User: The target is a TaqI-like C-terminal specificity domain-containing protein from Bacteria, with this sequence: MIRRRGIRVQYICGLLNSKLLDFYFKIVTTTFNSGYFAANKQYVEKLPIRTINFSDPADVARHDRMVALVQSMLTLHKQSAAARLPDEKERITRQIQTTDRQIDKLVYQLYNLTPAEIAIVEGSS
The binder is a 65-residue minibinder, and its starting sequence is: MSFEFSKEQIESAEILLEYLLSKAQGDEDEEFFDEDIEKALKMYIELKKQKFNFYSVLKSILENQ
The structures and binding effects discussed here are all computed estimates, and only experiments could confirm them.
If the Leu41Met/Leu58Phe variant were made, would it lose its grip on the target?

Expert: No, its predicted grip stays about the same, so the parent sequence is unchanged. Leu41, in the binder's second helix, sits against the target's Tyr43 and Val44; Met41 keeps Val44 and reaches the target's Phe25, Ala39 and Leu47. Leu58, in the third helix, gives up the target's Val9, Gln10 and Leu74, and Phe58 holds Cys13 and Leu16 instead. Both replacements swap one greasy side chain for another, which may be why gains and losses roughly cancel.

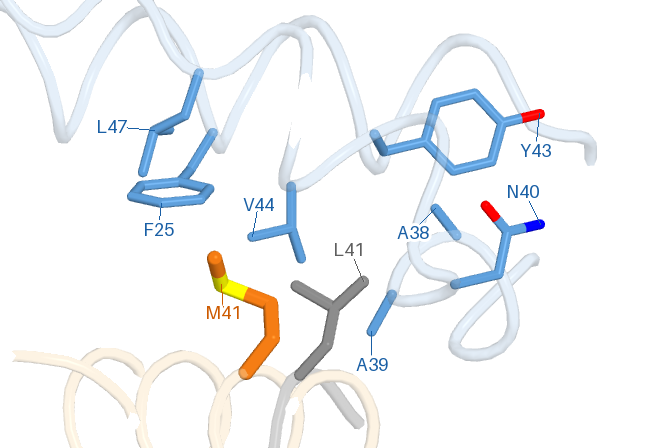
Leu41Met, with the old side chain in gray, the new one in orange and the target's residues, including Phe25, Tyr43, Val44 and Leu47, in blue. Only one of the repeated predictions is pictured each time, with dashes for its possible hydrogen bonds; a bond that most other predictions lack is treated as absent in the text.

User: Would Gln25Trp/Ile45Phe/Phe54Gln likely compromise the hold of the binder on the target?

Expert: Yes, the prediction is a weaker hold, and the parent sequence stays. In the parent, Gln25 on helix 1 hydrogen-bonds through its side chain to the backbone of the target's Ile7. Ile45 on helix 2 touches the target's Thr29, and Phe54 on helix 3 lies against the target's Leu16 and Asn17. The variant has no dependable modelled interface, so its new contacts can't be read. Trp25 cannot offer glutamine's amide, and Gln54 puts a polar group where an aromatic ring was; either could hurt, and the three replacements can't be separated.

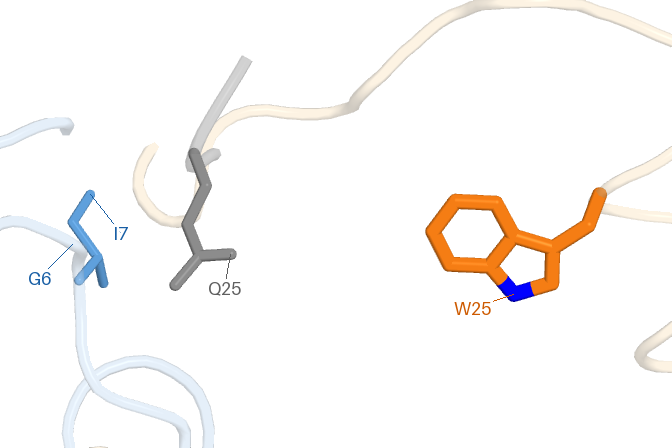
Gln25Trp, laid onto the earlier design's pose, with the target's Gly6 and Ile7.

User: In what direction, if any, would Tyr55Trp move binding to the target?

Expert: Downward, according to the prediction, so Tyr55 stays. This helix 3 residue has the broadest set of contacts in the starting interface: the target's Cys13, Asn17, Val70, Met73, Leu74 and His77. Tryptophan is aromatic too, but larger, and it probably doesn't fit a space already filled by tyrosine. The model doesn't settle on a trustworthy arrangement for Trp55, so that remains an inference.

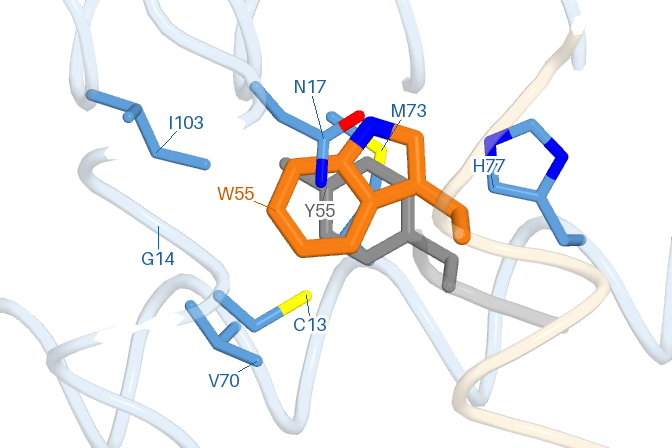
Tyr55Trp, with the target's Cys13, Asn17, Val70, Met73 and His77 among the residues drawn.

User: Is Ala24Asp likely to strengthen binding?

Expert: No, it probably weakens it, by the prediction, and Ala24 is kept. Ala24 is on helix 1, making only light contact with the target's Ile7, Ile12, Ile49 and Thr51. Three of those four are greasy isoleucines. Aspartate would bring a negative charge into that setting with no positive partner among these neighbors, a plausible reason for the loss. How Asp24 would actually sit is not modelled reliably.

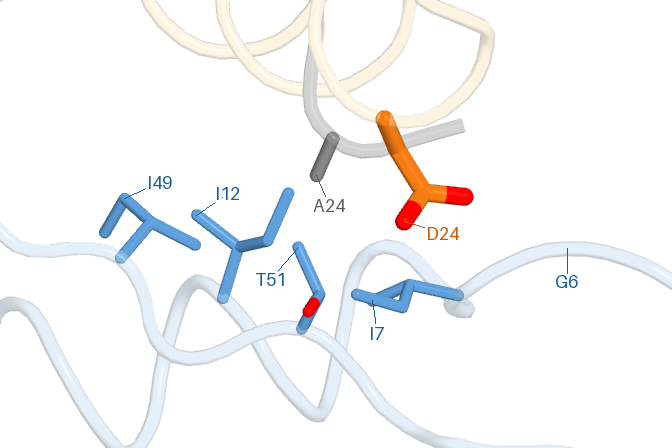
Ala24Asp, with the target's Gly6, Ile7, Ile12, Ile49 and Thr51.

User: If the Asp34Ser/Leu58Phe variant were made, would it lose its grip on the target?

Expert: No, the predicted grip is about the same, and neither replacement is carried forward. Asp34, on helix 2, forms a salt bridge with the target's Lys41; Ser34 has no steady contact. Phe58 again trades the target's Val9, Gln10 and Leu74 for Leu16 while keeping Cys13. The binder also shifts in the model: Gln25 loses its hydrogen bond to Ile7, while the binder's Leu62 gains Val9. The contacts listed look poorer overall, so they don't explain why the prediction holds level.

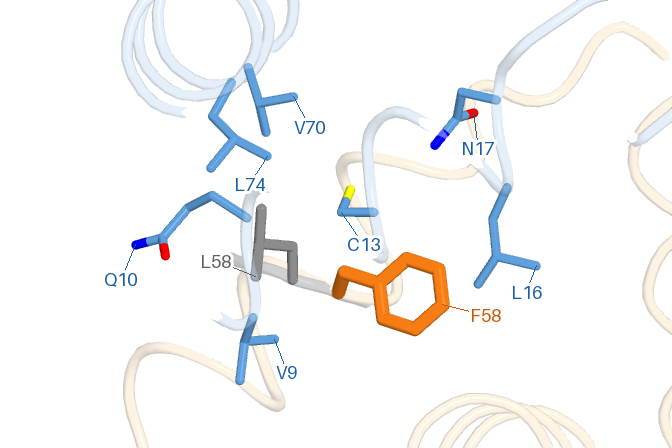
Leu58Phe, with the target's Val9, Gln10, Cys13, Leu16 and Leu74 among the residues drawn.

User: Would Leu16Lys/Leu20Phe likely compromise the hold of the binder on the target?

Expert: Yes, and by a large margin in the prediction, so both leucines stay. They are on helix 1. Leu20 rests against the target's Leu16, Leu47 and Ile49, a greasy patch, whereas the binder's own Leu16 has no steady contact with the target. Phe20 would be bulkier and Lys16 would add a charge; which does the damage can't be told from this pair, and the variant's interface isn't modelled with confidence.

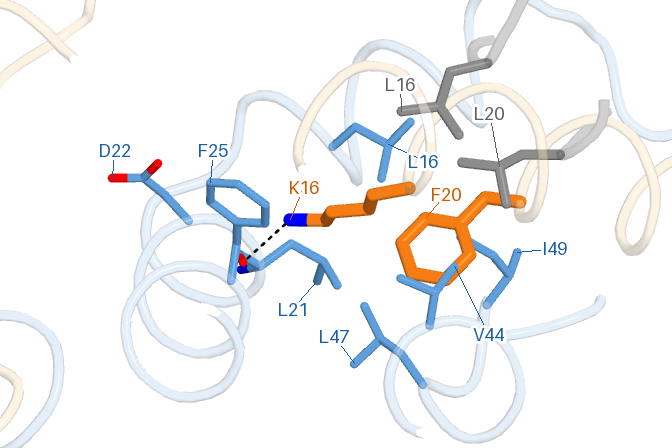
Leu16Lys and Leu20Phe, with the target's Leu16, Asp22, Phe25, Leu47 and Ile49 among the residues drawn.

User: In what direction, if any, would Lys48Tyr move binding to the target?

Expert: Downward, the prediction says, and Lys48 remains in the parent sequence. Lys48, on helix 2, makes a salt bridge with the target's Asp22. Tyrosine is neutral, so it can't replace that pairing of opposite charges, which is the likeliest reason for the loss. Where its ring would go instead is unclear from the model.

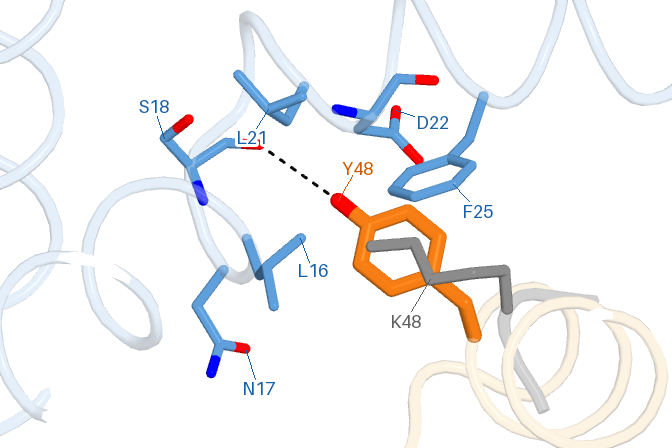
Lys48Tyr, with the target's Leu16, Asn17, Asp22 and Phe25 among the residues drawn.

User: Is Asp34Gln/Phe54Leu/Tyr55His likely to strengthen binding?

Expert: No, it probably weakens it, with a large predicted loss, so none of the three is kept. Gln34 would lack the charge that pairs Asp34 with the target's Lys41. Leu54 would replace the ring lying on the target's Leu16 and Asn17. His55 would replace the tyrosine that touches six target residues, from Cys13 to His77. Losing aromatic bulk and greasy surface on helix 3 may matter most, since the Asp34Ser variant, which also removed the charge, held level. The trio still can't be untangled, and its modelled contacts are not dependable.

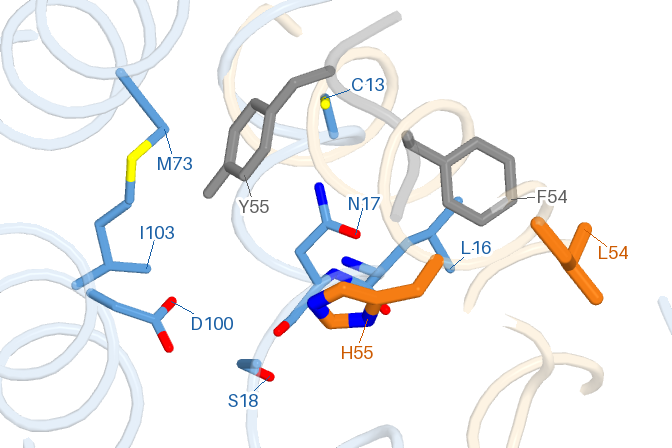
Phe54Leu and Tyr55His, laid onto the earlier design's pose, with the target's Cys13, Leu16, Asn17 and Met73 among the residues drawn.

User: If the Leu17Trp variant were made, would it lose its grip on the target?

Expert: Yes, its predicted grip loosens greatly, and the parent sequence keeps Leu17. That leucine, on helix 1, nestles against the target's Val9, Ile12 and Cys13. Tryptophan is also largely greasy, so polarity is an unlikely culprit; its much greater size is the likelier one. No reliable arrangement of Trp17 against the target emerges to test this.

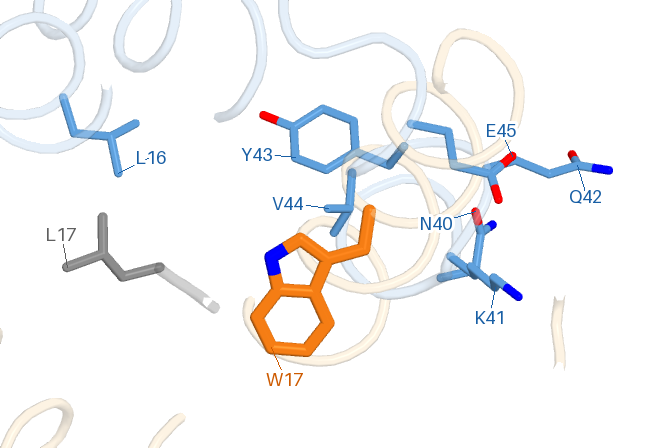
Leu17Trp, laid onto the earlier design's pose, with the target's Leu16, Lys41, Tyr43 and Val44 among the residues drawn.

User: Would Ala24Tyr likely compromise the hold of the binder on the target?

Expert: Yes, the predicted hold is weaker, so alanine stays at 24. The target's Ile7, Ile12, Ile49 and Thr51 lie close to this small side chain. Tyrosine carries no charge, unlike the aspartate considered earlier, yet it also loses out, probably because there is little room for a large ring. Its modelled placement is uncertain.

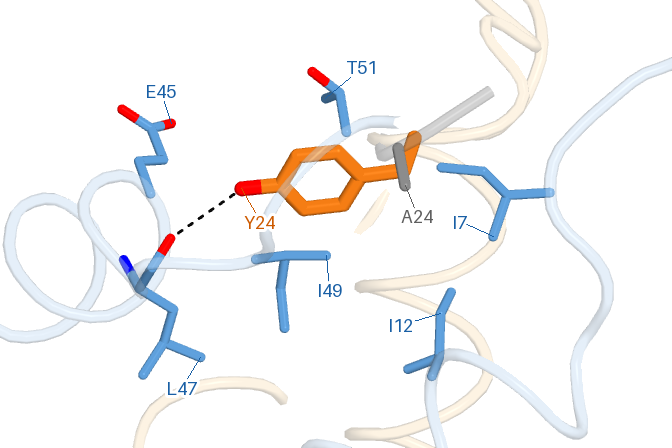
Ala24Tyr, with the target's Ile7, Ile12, Leu47, Ile49 and Thr51 among the residues drawn.

User: In what direction, if any, would Lys48Asp move binding to the target?

Expert: Downward, in the prediction, and Lys48 stays. The replacement reverses the charge facing the target's Asp22: a salt bridge gives way to two negative side chains that would repel each other if they stayed close. The variant's own interface is not confidently modelled, but the result agrees with that of Lys48Tyr, which also removed the positive charge.

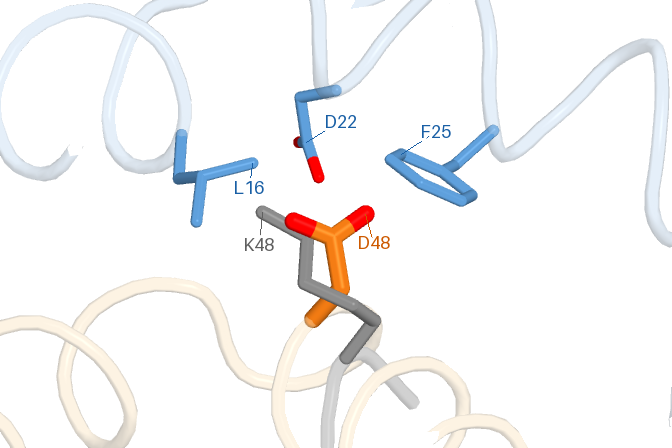
Lys48Asp, laid onto the earlier design's pose, with the target's Leu16, Asp22 and Phe25.

User: Is Glu38Lys likely to strengthen binding?

Expert: No, it probably weakens it, the prediction suggests, and the parent sequence keeps Glu38. This helix 2 residue only brushes the target's Ala39, Asn40 and Lys41. Even so, lysine would set a positive charge near the target's positive Lys41, where glutamate offers a negative one. Repulsion is the natural inference, though the model gives no firm position for Lys38.

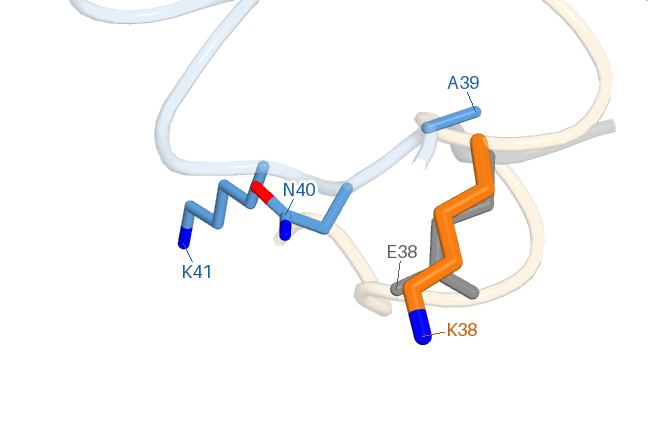
Glu38Lys, with the target's Ala39, Asn40 and Lys41.

User: If the Asn53Tyr variant were made, would it lose its grip on the target?

Expert: Yes, its grip is predicted to loosen, so Asn53 is retained. It sits in the loop before helix 3, in slight contact with the target's Asn17 and His77. Tyrosine is much bulkier and might disturb the neighboring Phe54 and Tyr55, but without a dependable model of the variant this is only a possibility.

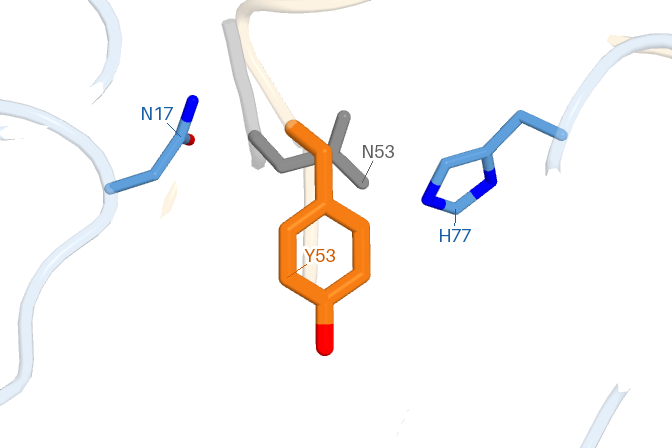
Asn53Tyr, with the target's Asn17 and His77.

User: Would Gln25Asn/Lys42Met/Leu58Tyr likely compromise the hold of the binder on the target?

Expert: Unlikely; the hold is predicted to tighten, and all three replacements enter the parent sequence. Asn25 keeps the side-chain hydrogen bond to the backbone of the target's Ile7 and also touches Gly6. Lys42, on helix 2, has no steady contact, whereas Met42 lies against the target's Phe37 and Ala39. Tyr58 touches Cys13 and Leu16, giving up Val9, Gln10 and Leu74. A greasy methionine beside Phe37 is an appealing explanation, but the three changes come together and none can take the credit alone.

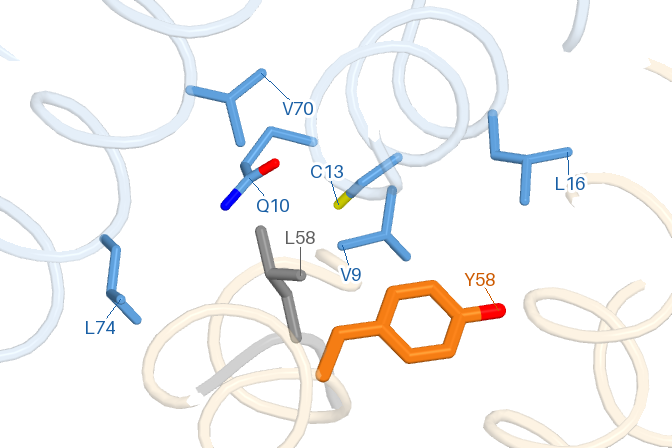
Leu58Tyr, with the target's Val9, Gln10, Cys13, Leu16 and Leu74 among the residues drawn.

User: In what direction, if any, would Lys59Ile move binding to the target from this new parent sequence?

Expert: Upward, by the prediction, and Ile59 is carried forward. On helix 3, Lys59 and Ile59 touch the same two target residues, Leu74 and Lys78. What changes is the chemistry: isoleucine suits greasy Leu74 and removes a positive charge from beside the target's Lys78, a likely reason for the gain. Nearby, Phe54 regains the target's Leu16, Tyr55 regains Leu74 and Tyr58 gains Val9, while a few contacts from helices 1 and 2 drop out.

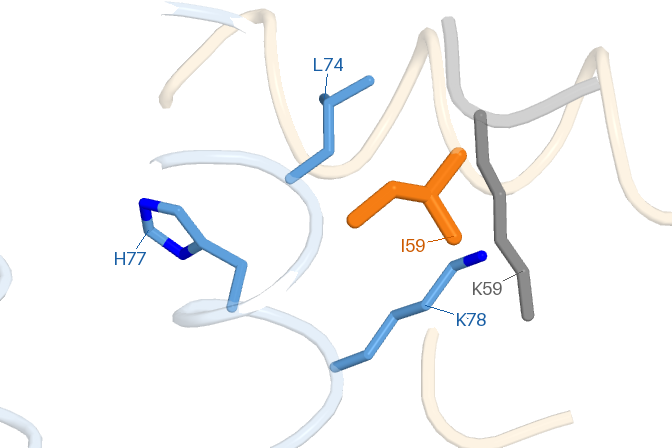
Lys59Ile, with the target's Leu74, His77 and Lys78.

User: Is Ile37Val likely to strengthen binding?

Expert: No, it is probably neutral, as predicted, and Ile37 stays. On helix 2, either side chain rests on the target's Lys41 and Val44. Valine is slightly smaller but equally greasy, which fits an even result. Small changes elsewhere go both ways: the binder's Asp34 regains contact with Lys41, while Lys48 loses a hydrogen bond to the backbone of the target's Leu16.

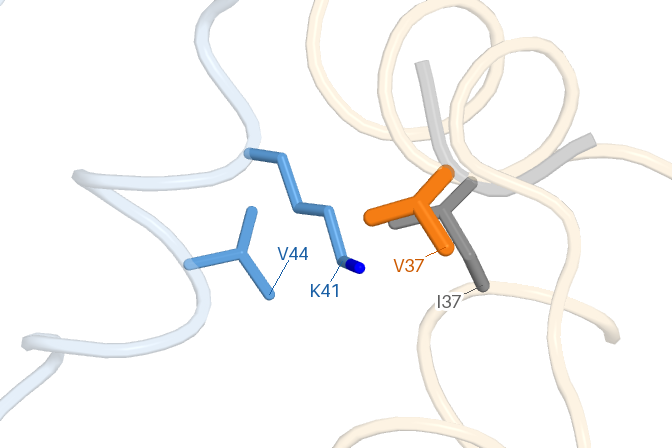
Ile37Val, with the target's Lys41 and Val44.

User: If the Ser2Leu/Leu41Phe variant were made, would it lose its grip on the target?

Expert: No, its predicted grip tightens, and both replacements join the parent sequence. Ser2, in the loop near the binder's start, has no steady contact; Leu2 settles on the target's Lys78 and Ala81. On helix 2, Leu41 touches the target's Ala39, Asn40, Tyr43 and Val44. Phe41 keeps the last three and swaps Ala39 for Phe25. More greasy surface at both sites plausibly helps, but their shares can't be divided.

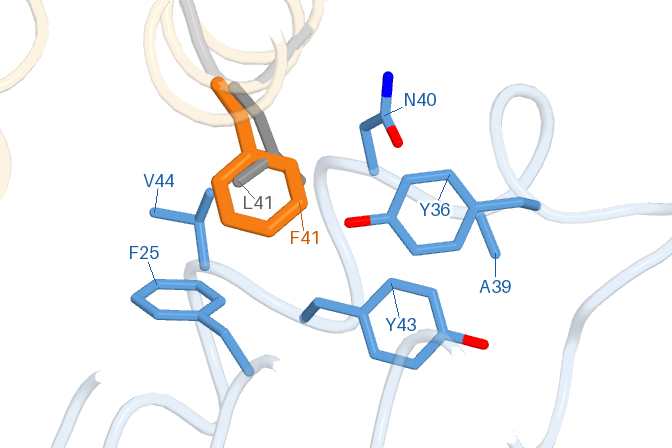
Leu41Phe, with the target's Phe25, Asn40, Tyr43 and Val44 among the residues drawn.

User: Would Tyr19Phe/Ile45Val likely compromise the hold of the binder on the target?

Expert: Unlikely; the predicted hold stays about the same, so the parent sequence is unchanged. On helix 1, Tyr19 and Phe19 both lie on the target's Val44, so the ring appears to matter more than the hydroxyl there. On helix 2, Ile45 touches the target's Phe25, while the smaller Val45 touches Thr29 instead.

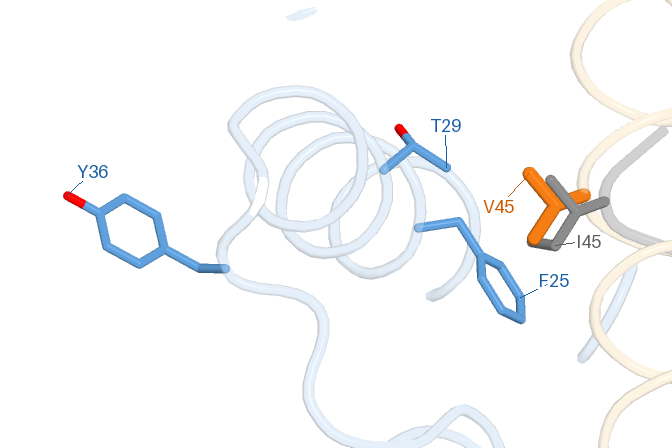
Ile45Val, with the target's Phe25, Thr29 and Tyr36.

User: In what direction, if any, would Lys51Gly/Tyr55Phe move binding to the target?

Expert: Downward, says the prediction, and both original residues stay. The contacts don't explain it. Phe55 keeps all six of tyrosine's target neighbors and adds Ile103, and position 51, in the loop between helices 2 and 3, has no steady contact before or after. Losing tyrosine's polar hydroxyl could matter, as could glycine's extra flexibility in the loop, but the pair doesn't show which.

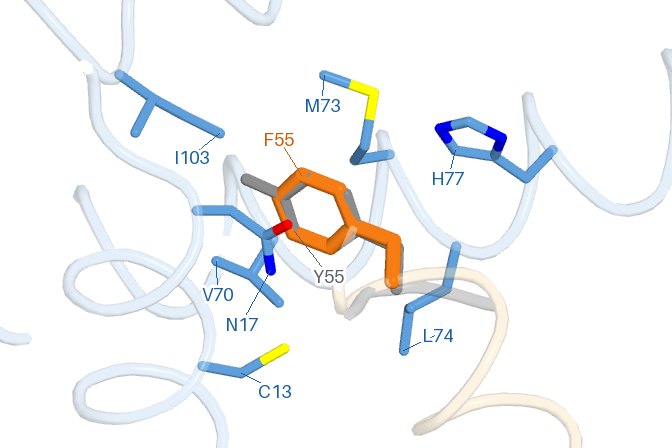
Tyr55Phe, with the target's Cys13, Asn17, Met73, His77 and Ile103 among the residues drawn.

User: Which sequence is the best overall, then?

Expert: It is the parent sequence as it now stands, carrying Ser2Leu, Gln25Asn, Leu41Phe, Lys42Met, Leu58Tyr and Lys59Ile. Its predicted binding is far better than that of the starting design: MLFEFSKEQIESAEILLEYLLSKANGDEDEEFFDEDIEKAFMMYIELKKQKFNFYSVYISILENQ

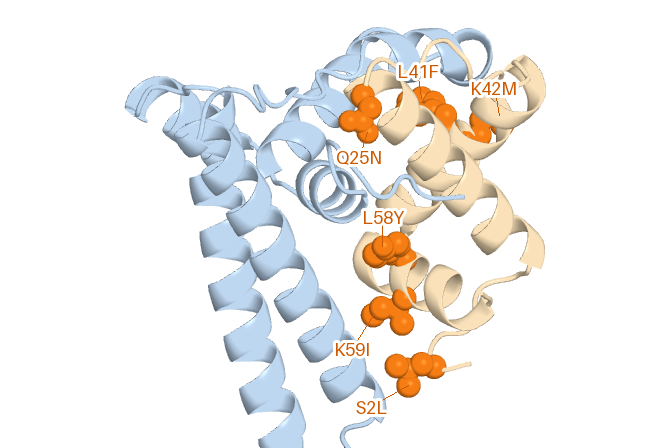
The whole final complex, with the target in pale blue, the binder in pale orange and the side chains that differ from the start as orange spheres.

User: What does this target want from a binder?

Expert: The predictions favor three helices that each bring a different chemistry.

On helix 1, Leu17, Leu20 and Leu21 cover the target's greasy Val9, Ile12, Leu16 and Leu47. Tryptophan at 17 is strongly disfavored. Position 24 should stay small and uncharged, since both aspartate and tyrosine lose there. Position 25 suits a side chain that can hydrogen-bond to Ile7's backbone; asparagine and glutamine both do so.

On helix 2, charge needs matching. Lys48 should stay positive opposite the target's Asp22, and position 38 should not turn positive near Lys41. Asp34 pairs with Lys41 too, but its importance is less certain, because a variant with serine there held level. Greasy residues suit 37, 41, 42 and 45, with isoleucine and valine about equal at 37. Phe41 and Met42 each arrived in a winning combination, so their separate worth is unproven.

On helix 3, Tyr55 is central, and none of its replacements, alone or in combination, did as well. Phe54 is best left aromatic, though the evidence comes only from combined changes. Position 58 accepts leucine or an aromatic residue, and isoleucine beats lysine at 59, next to the target's Leu74 and Lys78. Just before this helix, a bulky tyrosine at 53 is best avoided. At the binder's start, a greasy residue at 2 may add useful contact with Lys78 and Ala81.